User: The target is a tetratricopeptide repeat-containing protein from Megamonas: MFSFLKNLFGTNNNENSDNENIKKTIDTESLEKEFIQLKEQLSTSNDNNIIEILNKLGEVCTNLNKIDDAISYYEQSLKKQPTLGKASTDLLKLYNIKRKEASLAKDDNLIQFYLEKIDNLMKLNKETMKKSITY

The starting binder is a nanobody: EVQLVESGGGLVQPGGSLTLSCAASGFTVSFNIMAWYRQAPGKKRELVAFIISLGNTNYMDSVKGRFTISRDNAKNSVYLQMNSLRAEDTAVYYCAAYILSPGFPSWGQGTLVTVSS

Modelled complex:
């Protein structure tokens, strides 16, 4: 019974580590293919789902650690349709990543730039929250 | 399952203080935008205060300097400290979490605050 339960619940951490490395490599290749497909969709049509495409590009770029690109796609999405969901929350996190990088580089102008970006997004969120008066 | 449970409402005299709590489950409070709304009798629900994932806060003008939103990440909870209460603060207070895409809030059931002599 313990041997069965051990195999069922927590077996093969070493094999899981190898599988995670293979899965991470496949996920990266899959994400790069998805990025290319989404870029083509964005550039080739007046798709009614342009906001969804921009949000997916933001997510894919974030997962690929392309932080500047992710910020750009989320900013374009929120400019077209302000929302308080994952796009807004992710953008706040991305701005803070950039602010921390600027702090490590001791770049005072860039620190202030991303602090202003965060403040502006808070103002946008406040106006969006005022309009969200349903239950 | 996402749940928000407000507590701490009650009857208080003008000038008094009250602390509202919002216990969250099914998501992490510190990763999300959390807000307090209120709905007075016969009025639309209105934003009171919010806190973003970074910890920055914002308030409607009529409550600035009197109300403080905060969170406790270890308890996965959000609070509204209300000081210098006025009759016009009488409302049902709702905790809201902005966690779903395309970004509509999840609501608690509300807690009633009555400010009366």
């Amino acid at each position: 019974m313990f041997s069965f339960l051990k195999n069922l619940f927590g077996t093969n951490n070493n094999e899981n580590s190898d599988n995670e490395n293979i899965k991470k490599t496949i996920d990266t290749e899959s994400l790069e293919k998805e990025f290319i497909q989404l870029k083509e969709q964005l550039s080739t049509s007046n798709d009614n789902n342009i906001i969804e495409i921009l949000n997916k590009l933001g997510e894919v770029c974030t997962n690929l650690n392309k932080i500047d690109d992710a910020i750009s796609y989320y900013e374009q999405s929120l400019k077209k349709q302000p929302t308080l969901g994952k796009a807004s929350t992710d953008l706040l996190k991305l701005y803070n990543i950039k602010r921390k990088e600027a702090s490590l580089a001791k770049d005072d102008n860039l620190i202030q730039f991303y602090l202003e970006k965060i403040d502006n997004l808070m103002k946008l969120n406040k106006e969006t929250m005022k309009k969200s008066i349903t239950y | 399952e996402v749940q928000l449970v407000e507590s701490g409402g009650g009857l208080v005299q003008p000038g008094g203080s009250l602390t509202l709590s919002c216990a969250a489950s099914g998501f992490t409070v510190s990763f999300n935008i959390m807000a307090w709304y209120r709905q007075a009798p016969g009025k639309k629900r209105e934003l009171v205060a919010f806190i973003i994932s970074l910890g920055n806060t914002n308030y409607m003008d009529s409550v600035k300097g009197r109300f403080t939103i905060s969170r406790d990440n270890a308890k996965n909870s959000v609070y509204l400290q209300m000081n210098s209460l006025r009759a016009e603060d009488t409302a049902v207070y709702y905790c809201a979490a902005y966690i779903l895409s395309p970004g509509f809030p999840s609501w608690g059931q509300g807690t009633l605050v009555t400010v009366s002599s």

Where does it sit?

Expert: Against a largely helical surface, where the target's hydrophobic Leu92, Ile118, Met122 and Met129 lie among charged residues, beside a loop carrying Thr83, Leu84 and Gly85. Numbering is sequential along each chain, with no antibody scheme. All structures and binding outcomes here are predicted rather than measured.

User: The binder's Asn56, in CDR2, rests against the target's Met122. Is the N56R variant predicted to out-bind the starting design?

Expert: Yes, and it becomes the baseline. Arg56 keeps that contact, reaches the target's Ile118 and forms a salt bridge with its Asp119, while the binder's Met60 meets the target's Lys130. Arginine's long stem and positive tip probably suit this hydrophobic patch with its acidic edge.

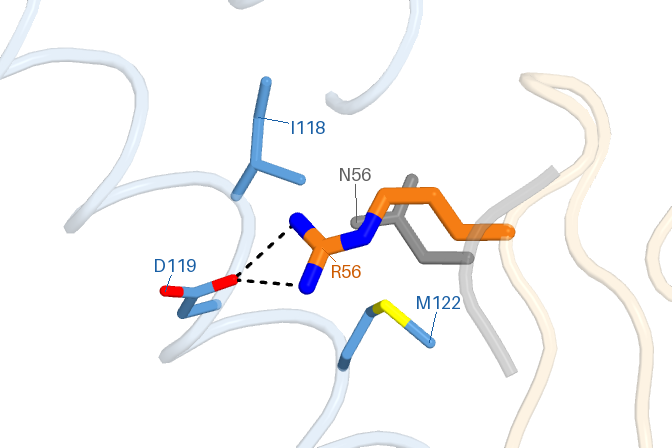
N56R near the target's Ile118, Asp119 and Met122, with the old side chain gray, the new one orange and target residues blue. Each close-up shows one of several predicted models, with close polar atoms joined by dashes; only those that persist from model to model count as bonds in the text.

User: In CDR1, Phe31 grazes the target's Thr89 and Lys93; in CDR2, Ile52 contacts its Leu92 and Met122. Is predicted binding lost with F31D+I52N?

Expert: Yes, it declines. No reliable pose emerges, and the two substitutions' effects cannot be separated here.

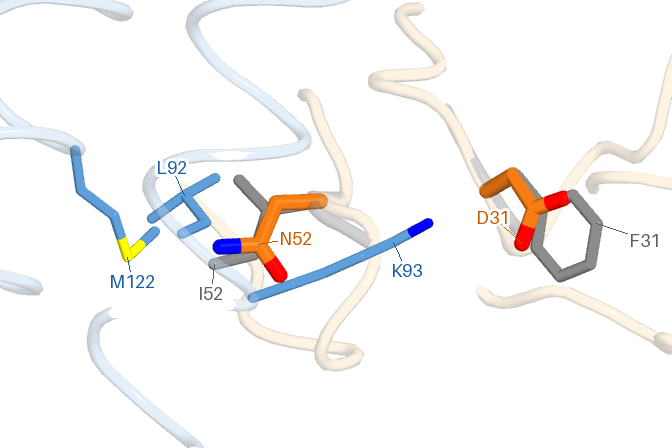
F31D+I52N overlaid on the baseline pose, with the target's Leu92, Lys93 and Met122.

User: CDR1's Asn32 brushes the target's Thr89, and CDR3's Tyr98 lies against its Leu84 and Met129. Is modelled binding lower or higher after N32T+Y98A?

Expert: Much lower, with no dependable pose. Losing the tyrosine's packing is a plausible cause, though N32T may contribute.

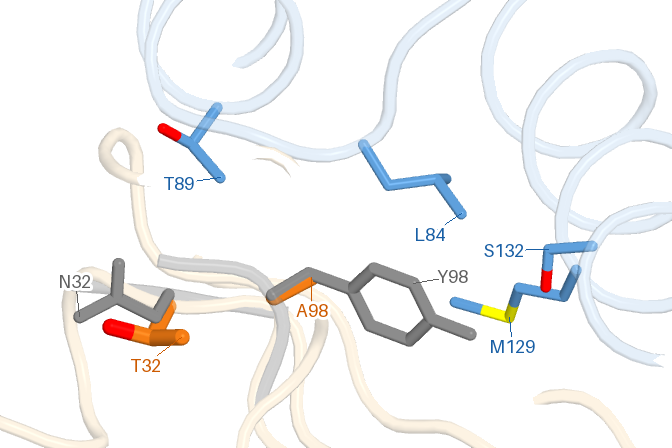
N32T+Y98A overlaid on the baseline pose, with the target's Leu84, Thr89 and Met129.

User: True or false: I52N alone, replacing the isoleucine against the target's Leu92 and Met122, strengthens predicted binding.

Expert: False; it gets far weaker, and the binder's placement is uncertain. This baseline seems to depend on isoleucine's hydrophobic contact.

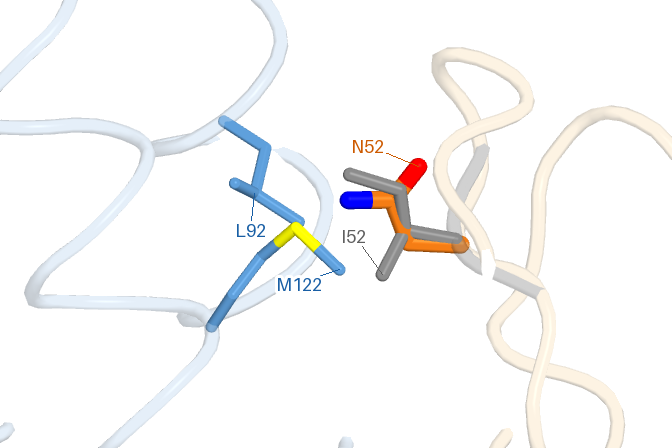
I52N overlaid on the baseline pose, with the target's Leu92 and Met122.

User: CDR2's Leu54 nestles against the target's Leu92, Asn96 and Ile118, while the binder's Phe31 skims the target's Thr89 and Lys93. Is F31Y+L54H expected to let the binder engage more strongly?

Expert: No, far less strongly, and without a trustworthy pose. Polar histidine may fit poorly between hydrophobic neighbours, but this pair does not isolate it.

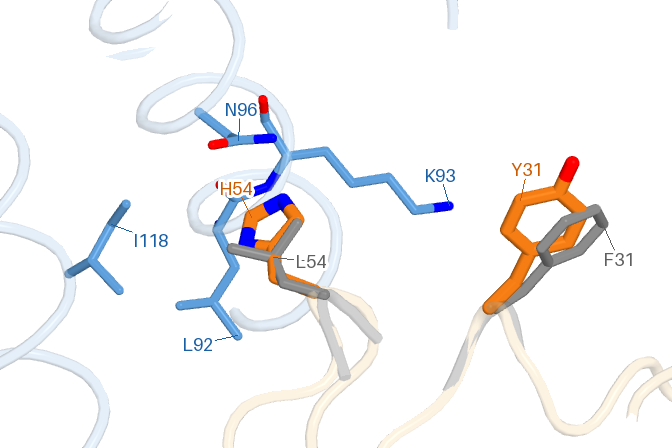
F31Y+L54H overlaid on the baseline pose, with the target's Leu92, Lys93, Asn96 and Ile118.

User: CDR2's Phe50 covers the target's Met122, Lys126 and Met129. Can the F50P variant out-bind the baseline in the predictions?

Expert: No, it falls far short, with no settled pose. Proline removes the aromatic surface and may also distort the binder's backbone.

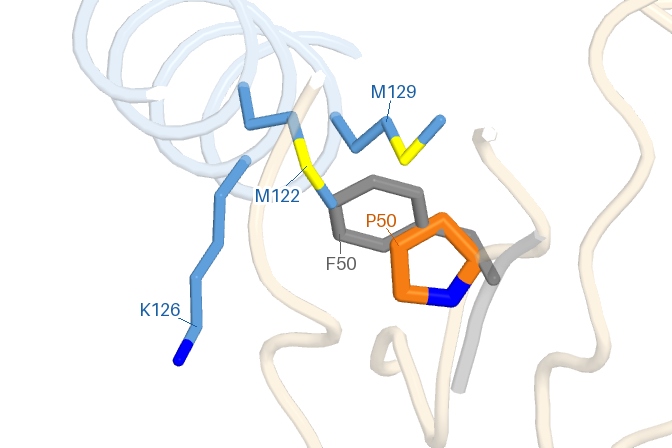
F50P overlaid on the baseline pose, with the target's Met122, Lys126 and Met129.

User: The binder's Phe31 touches the target only lightly, and CDR3's Phe104 makes no consistent contact. Is computed binding lost with F31D+F104P?

Expert: No, it's gained, and both substitutions join the baseline. Asp31 still just grazes the target's Thr89 and Lys93, and Pro104 has no regular partner, but the binder's Ser101 adds a hydrogen bond to the target's Thr83 and contact with its Gly85. Proline may shape CDR3, and aspartate may suit the nearby lysine; neither can take sole credit.

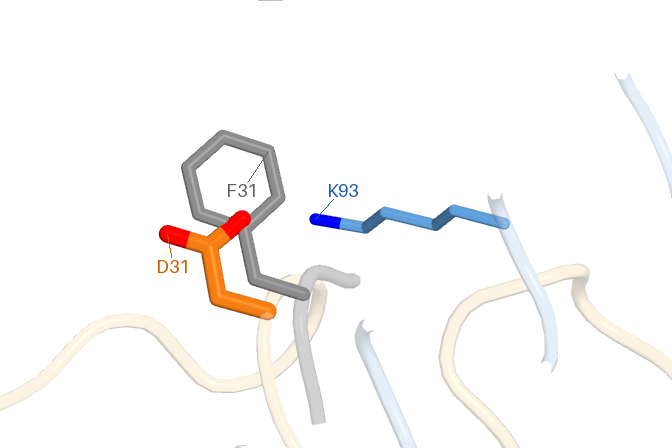
F31D beside the target's Lys93.

User: Is predicted binding lower or higher after Y98I replaces the ring against the target's Leu84 and Met129?

Expert: Far lower, with no reliable placement. Hydrophobicity alone seems insufficient: branched isoleucine probably cannot reproduce the flat ring's fit.

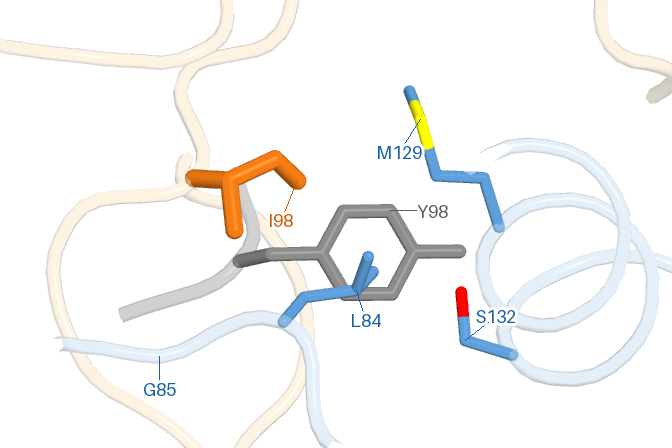
Y98I with the target's Leu84, Gly85, Met129 and Ser132.

User: CDR1's Ile33 contacts the target's Leu84 and Met129, and CDR3's Leu100 brushes its Gly85. True or false: I33L+L100F strengthens modelled binding.

Expert: True, it improves, and both are carried forward. Leu33 meets the target's Asn125 and Met129, while Phe100 skims its Gly85 and Lys86. New hydrogen bonds reach the target's backbone: from the binder's Ile99 backbone to Lys86, and from the binder's Ser101 to Gly85 and Lys86. Better seating of CDR3 may explain the gain, whichever substitution causes it.

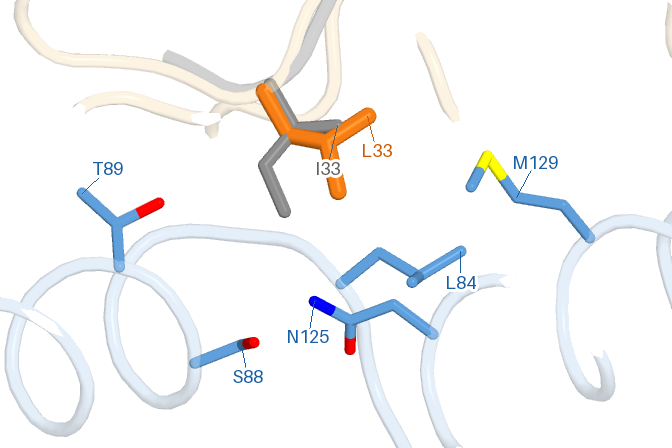
I33L with the target's Leu84, Ser88, Thr89, Asn125 and Met129.

User: The binder's Ile52 still lies against the target's Leu92 and Met122. On this baseline, is I52N expected to let the binder engage more strongly?

Expert: Yes, far more strongly, and this becomes the baseline. Asn52 retains only the Leu92 contact, while the binder's Leu33 and Arg56 pick up the target's Leu84 and Ile118, respectively. The contacts do not fully explain the reversal. Perhaps the intervening substitutions seat the binder so that asparagine now fits better.

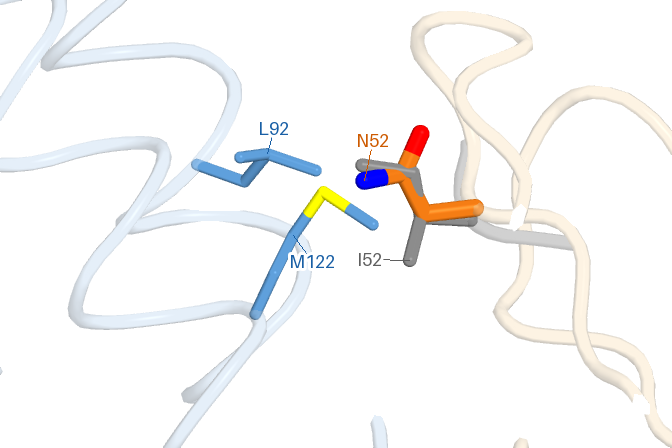
I52N with the target's Leu92 and Met122.

User: F50D replaces the ring spanning the target's Met122, Lys126 and Met129. Is this variant predicted to out-bind the baseline?

Expert: No, it falls far short and has no convincing pose. Burying a charge between methionines probably costs more than any attraction to lysine repays.

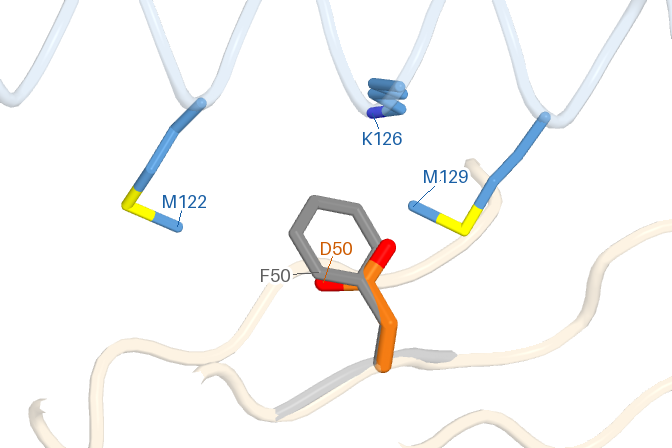
F50D overlaid on the baseline pose, with the target's Met122, Lys126 and Met129.

User: The binder's Phe50 and Tyr98 both press on the target's Met129, among other residues. Is computed binding lost with F50L+Y98L?

Expert: Yes, it declines sharply, leaving the pose uncertain. Leucines likely cover this surface less well than rings, though either substitution could be responsible.

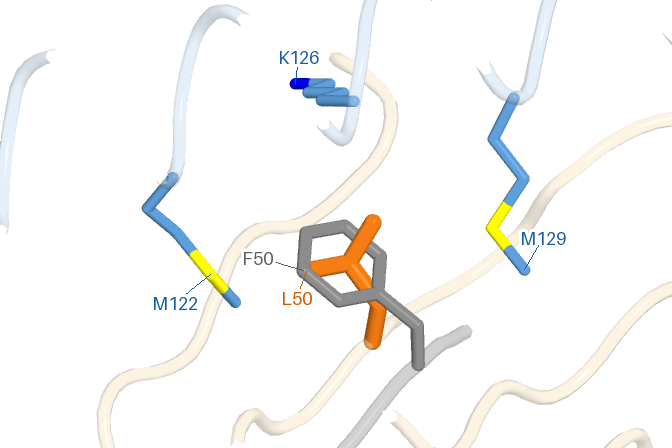
F50L with the target's Met122, Lys126 and Met129.

User: The binder's Leu54 contacts the target's Leu92, Asn96 and Ile118. Is modelled binding lower or higher after L54G?

Expert: Much lower. The binder adopts another pose, in which Gly54 has no stable contact. Leucine's bulk probably anchors CDR2.

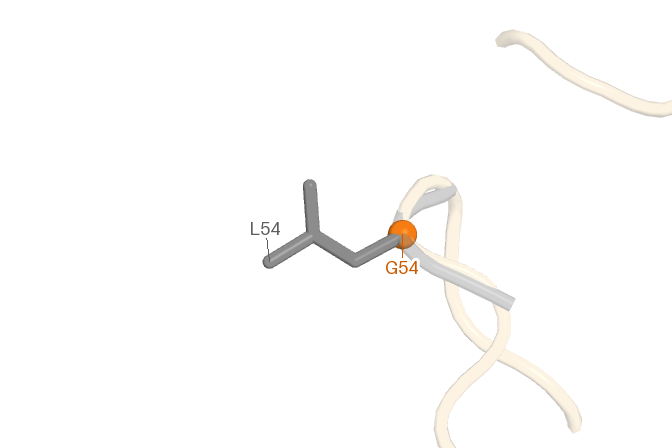
L54G, with the baseline binder overlaid on the variant's pose.

User: True or false: Y98G, removing the side chain against the target's Leu84 and Met129, strengthens predicted binding.

Expert: False; it gets weaker. Gly98 makes a backbone-to-backbone hydrogen bond with the target's Gly85, but the binder's Leu33, Arg56 and Met60 lose their respective links to the target's Leu84, Asp119 and Lys130. The new bond may partly offset the missing ring, making the decline milder than with isoleucine.

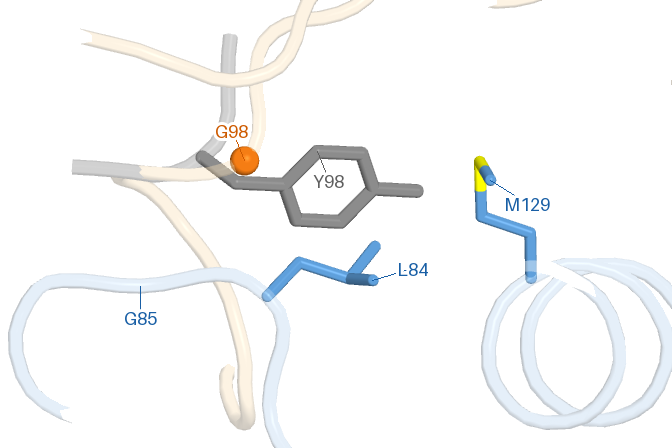
Y98G with the target's Leu84, Gly85 and Met129.

User: L54A+Y98E changes the leucine by the target's Leu92, Asn96 and Ile118, and the tyrosine by its Leu84 and Met129. Is the binder expected to engage more strongly?

Expert: No, far less strongly. In a different pose, Ala54 lacks a consistent contact, and Glu98 forms a salt bridge with the target's Lys117 while approaching its similarly charged Glu75. Lost hydrophobic packing at either position may dislodge the binder.

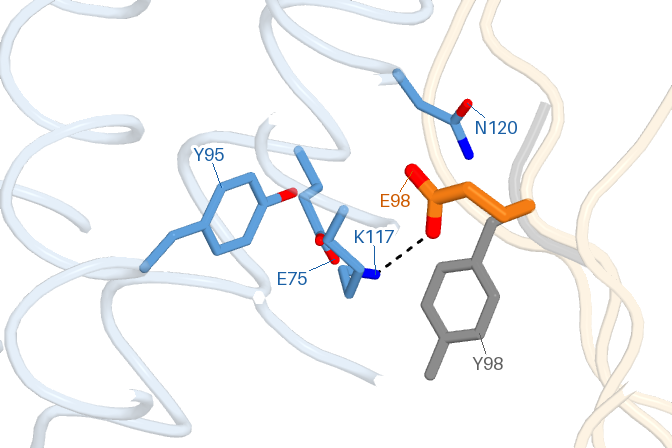
Y98E with the target's Glu75, Tyr95, Lys117 and Asn120, and the baseline binder overlaid on the variant's pose.

User: Which design ranks highest overall?

Expert: The one carrying F31D+I33L+I52N+N56R+L100F+F104P, which has a confidently modelled interface and is predicted to bind far better than the start: EVQLVESGGGLVQPGGSLTLSCAASGFTVSDNLMAWYRQAPGKKRELVAFINSLGRTNYMDSVKGRFTISRDNAKNSVYLQMNSLRAEDTAVYYCAAYIFSPGPPSWGQGTLVTVSS

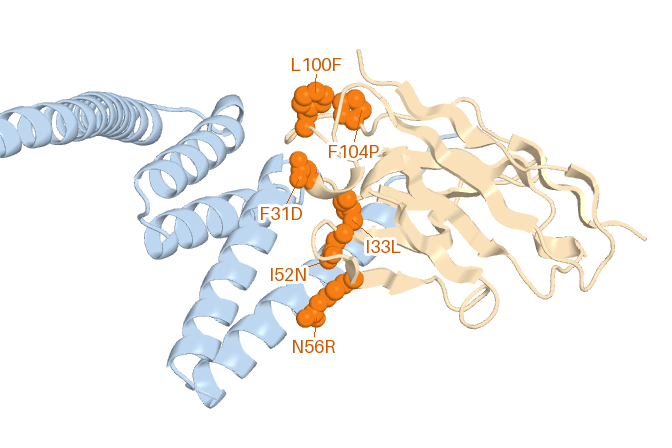
The final complex, with the target pale blue, the binder pale orange and side chains differing from the start as orange spheres.

User: What does this target want from a binder?

Expert: The predictions favor aromatic rings at binder positions 50 and 98, covering the target's Met122, Met129 and Leu84, and leucine at 54 against its Leu92 and Ile118. Around these, they favor arginine at 56 for the target's Asp119, hydrogen bonds from the binder's Asn58 and Tyr59 to the target's Lys126, and a CDR3 whose Ile99 and Ser101 bond to the target's Thr83 to Ala87 stretch.

In the binder, Asp31 with Pro104 and Leu33 with Phe100 are favored as pairs, and Asn52 is favored only on the baseline containing both pairs. The predictions argue against giving up either ring, even for an aliphatic side chain, shrinking Leu54, or placing negative charge in the hydrophobic centre.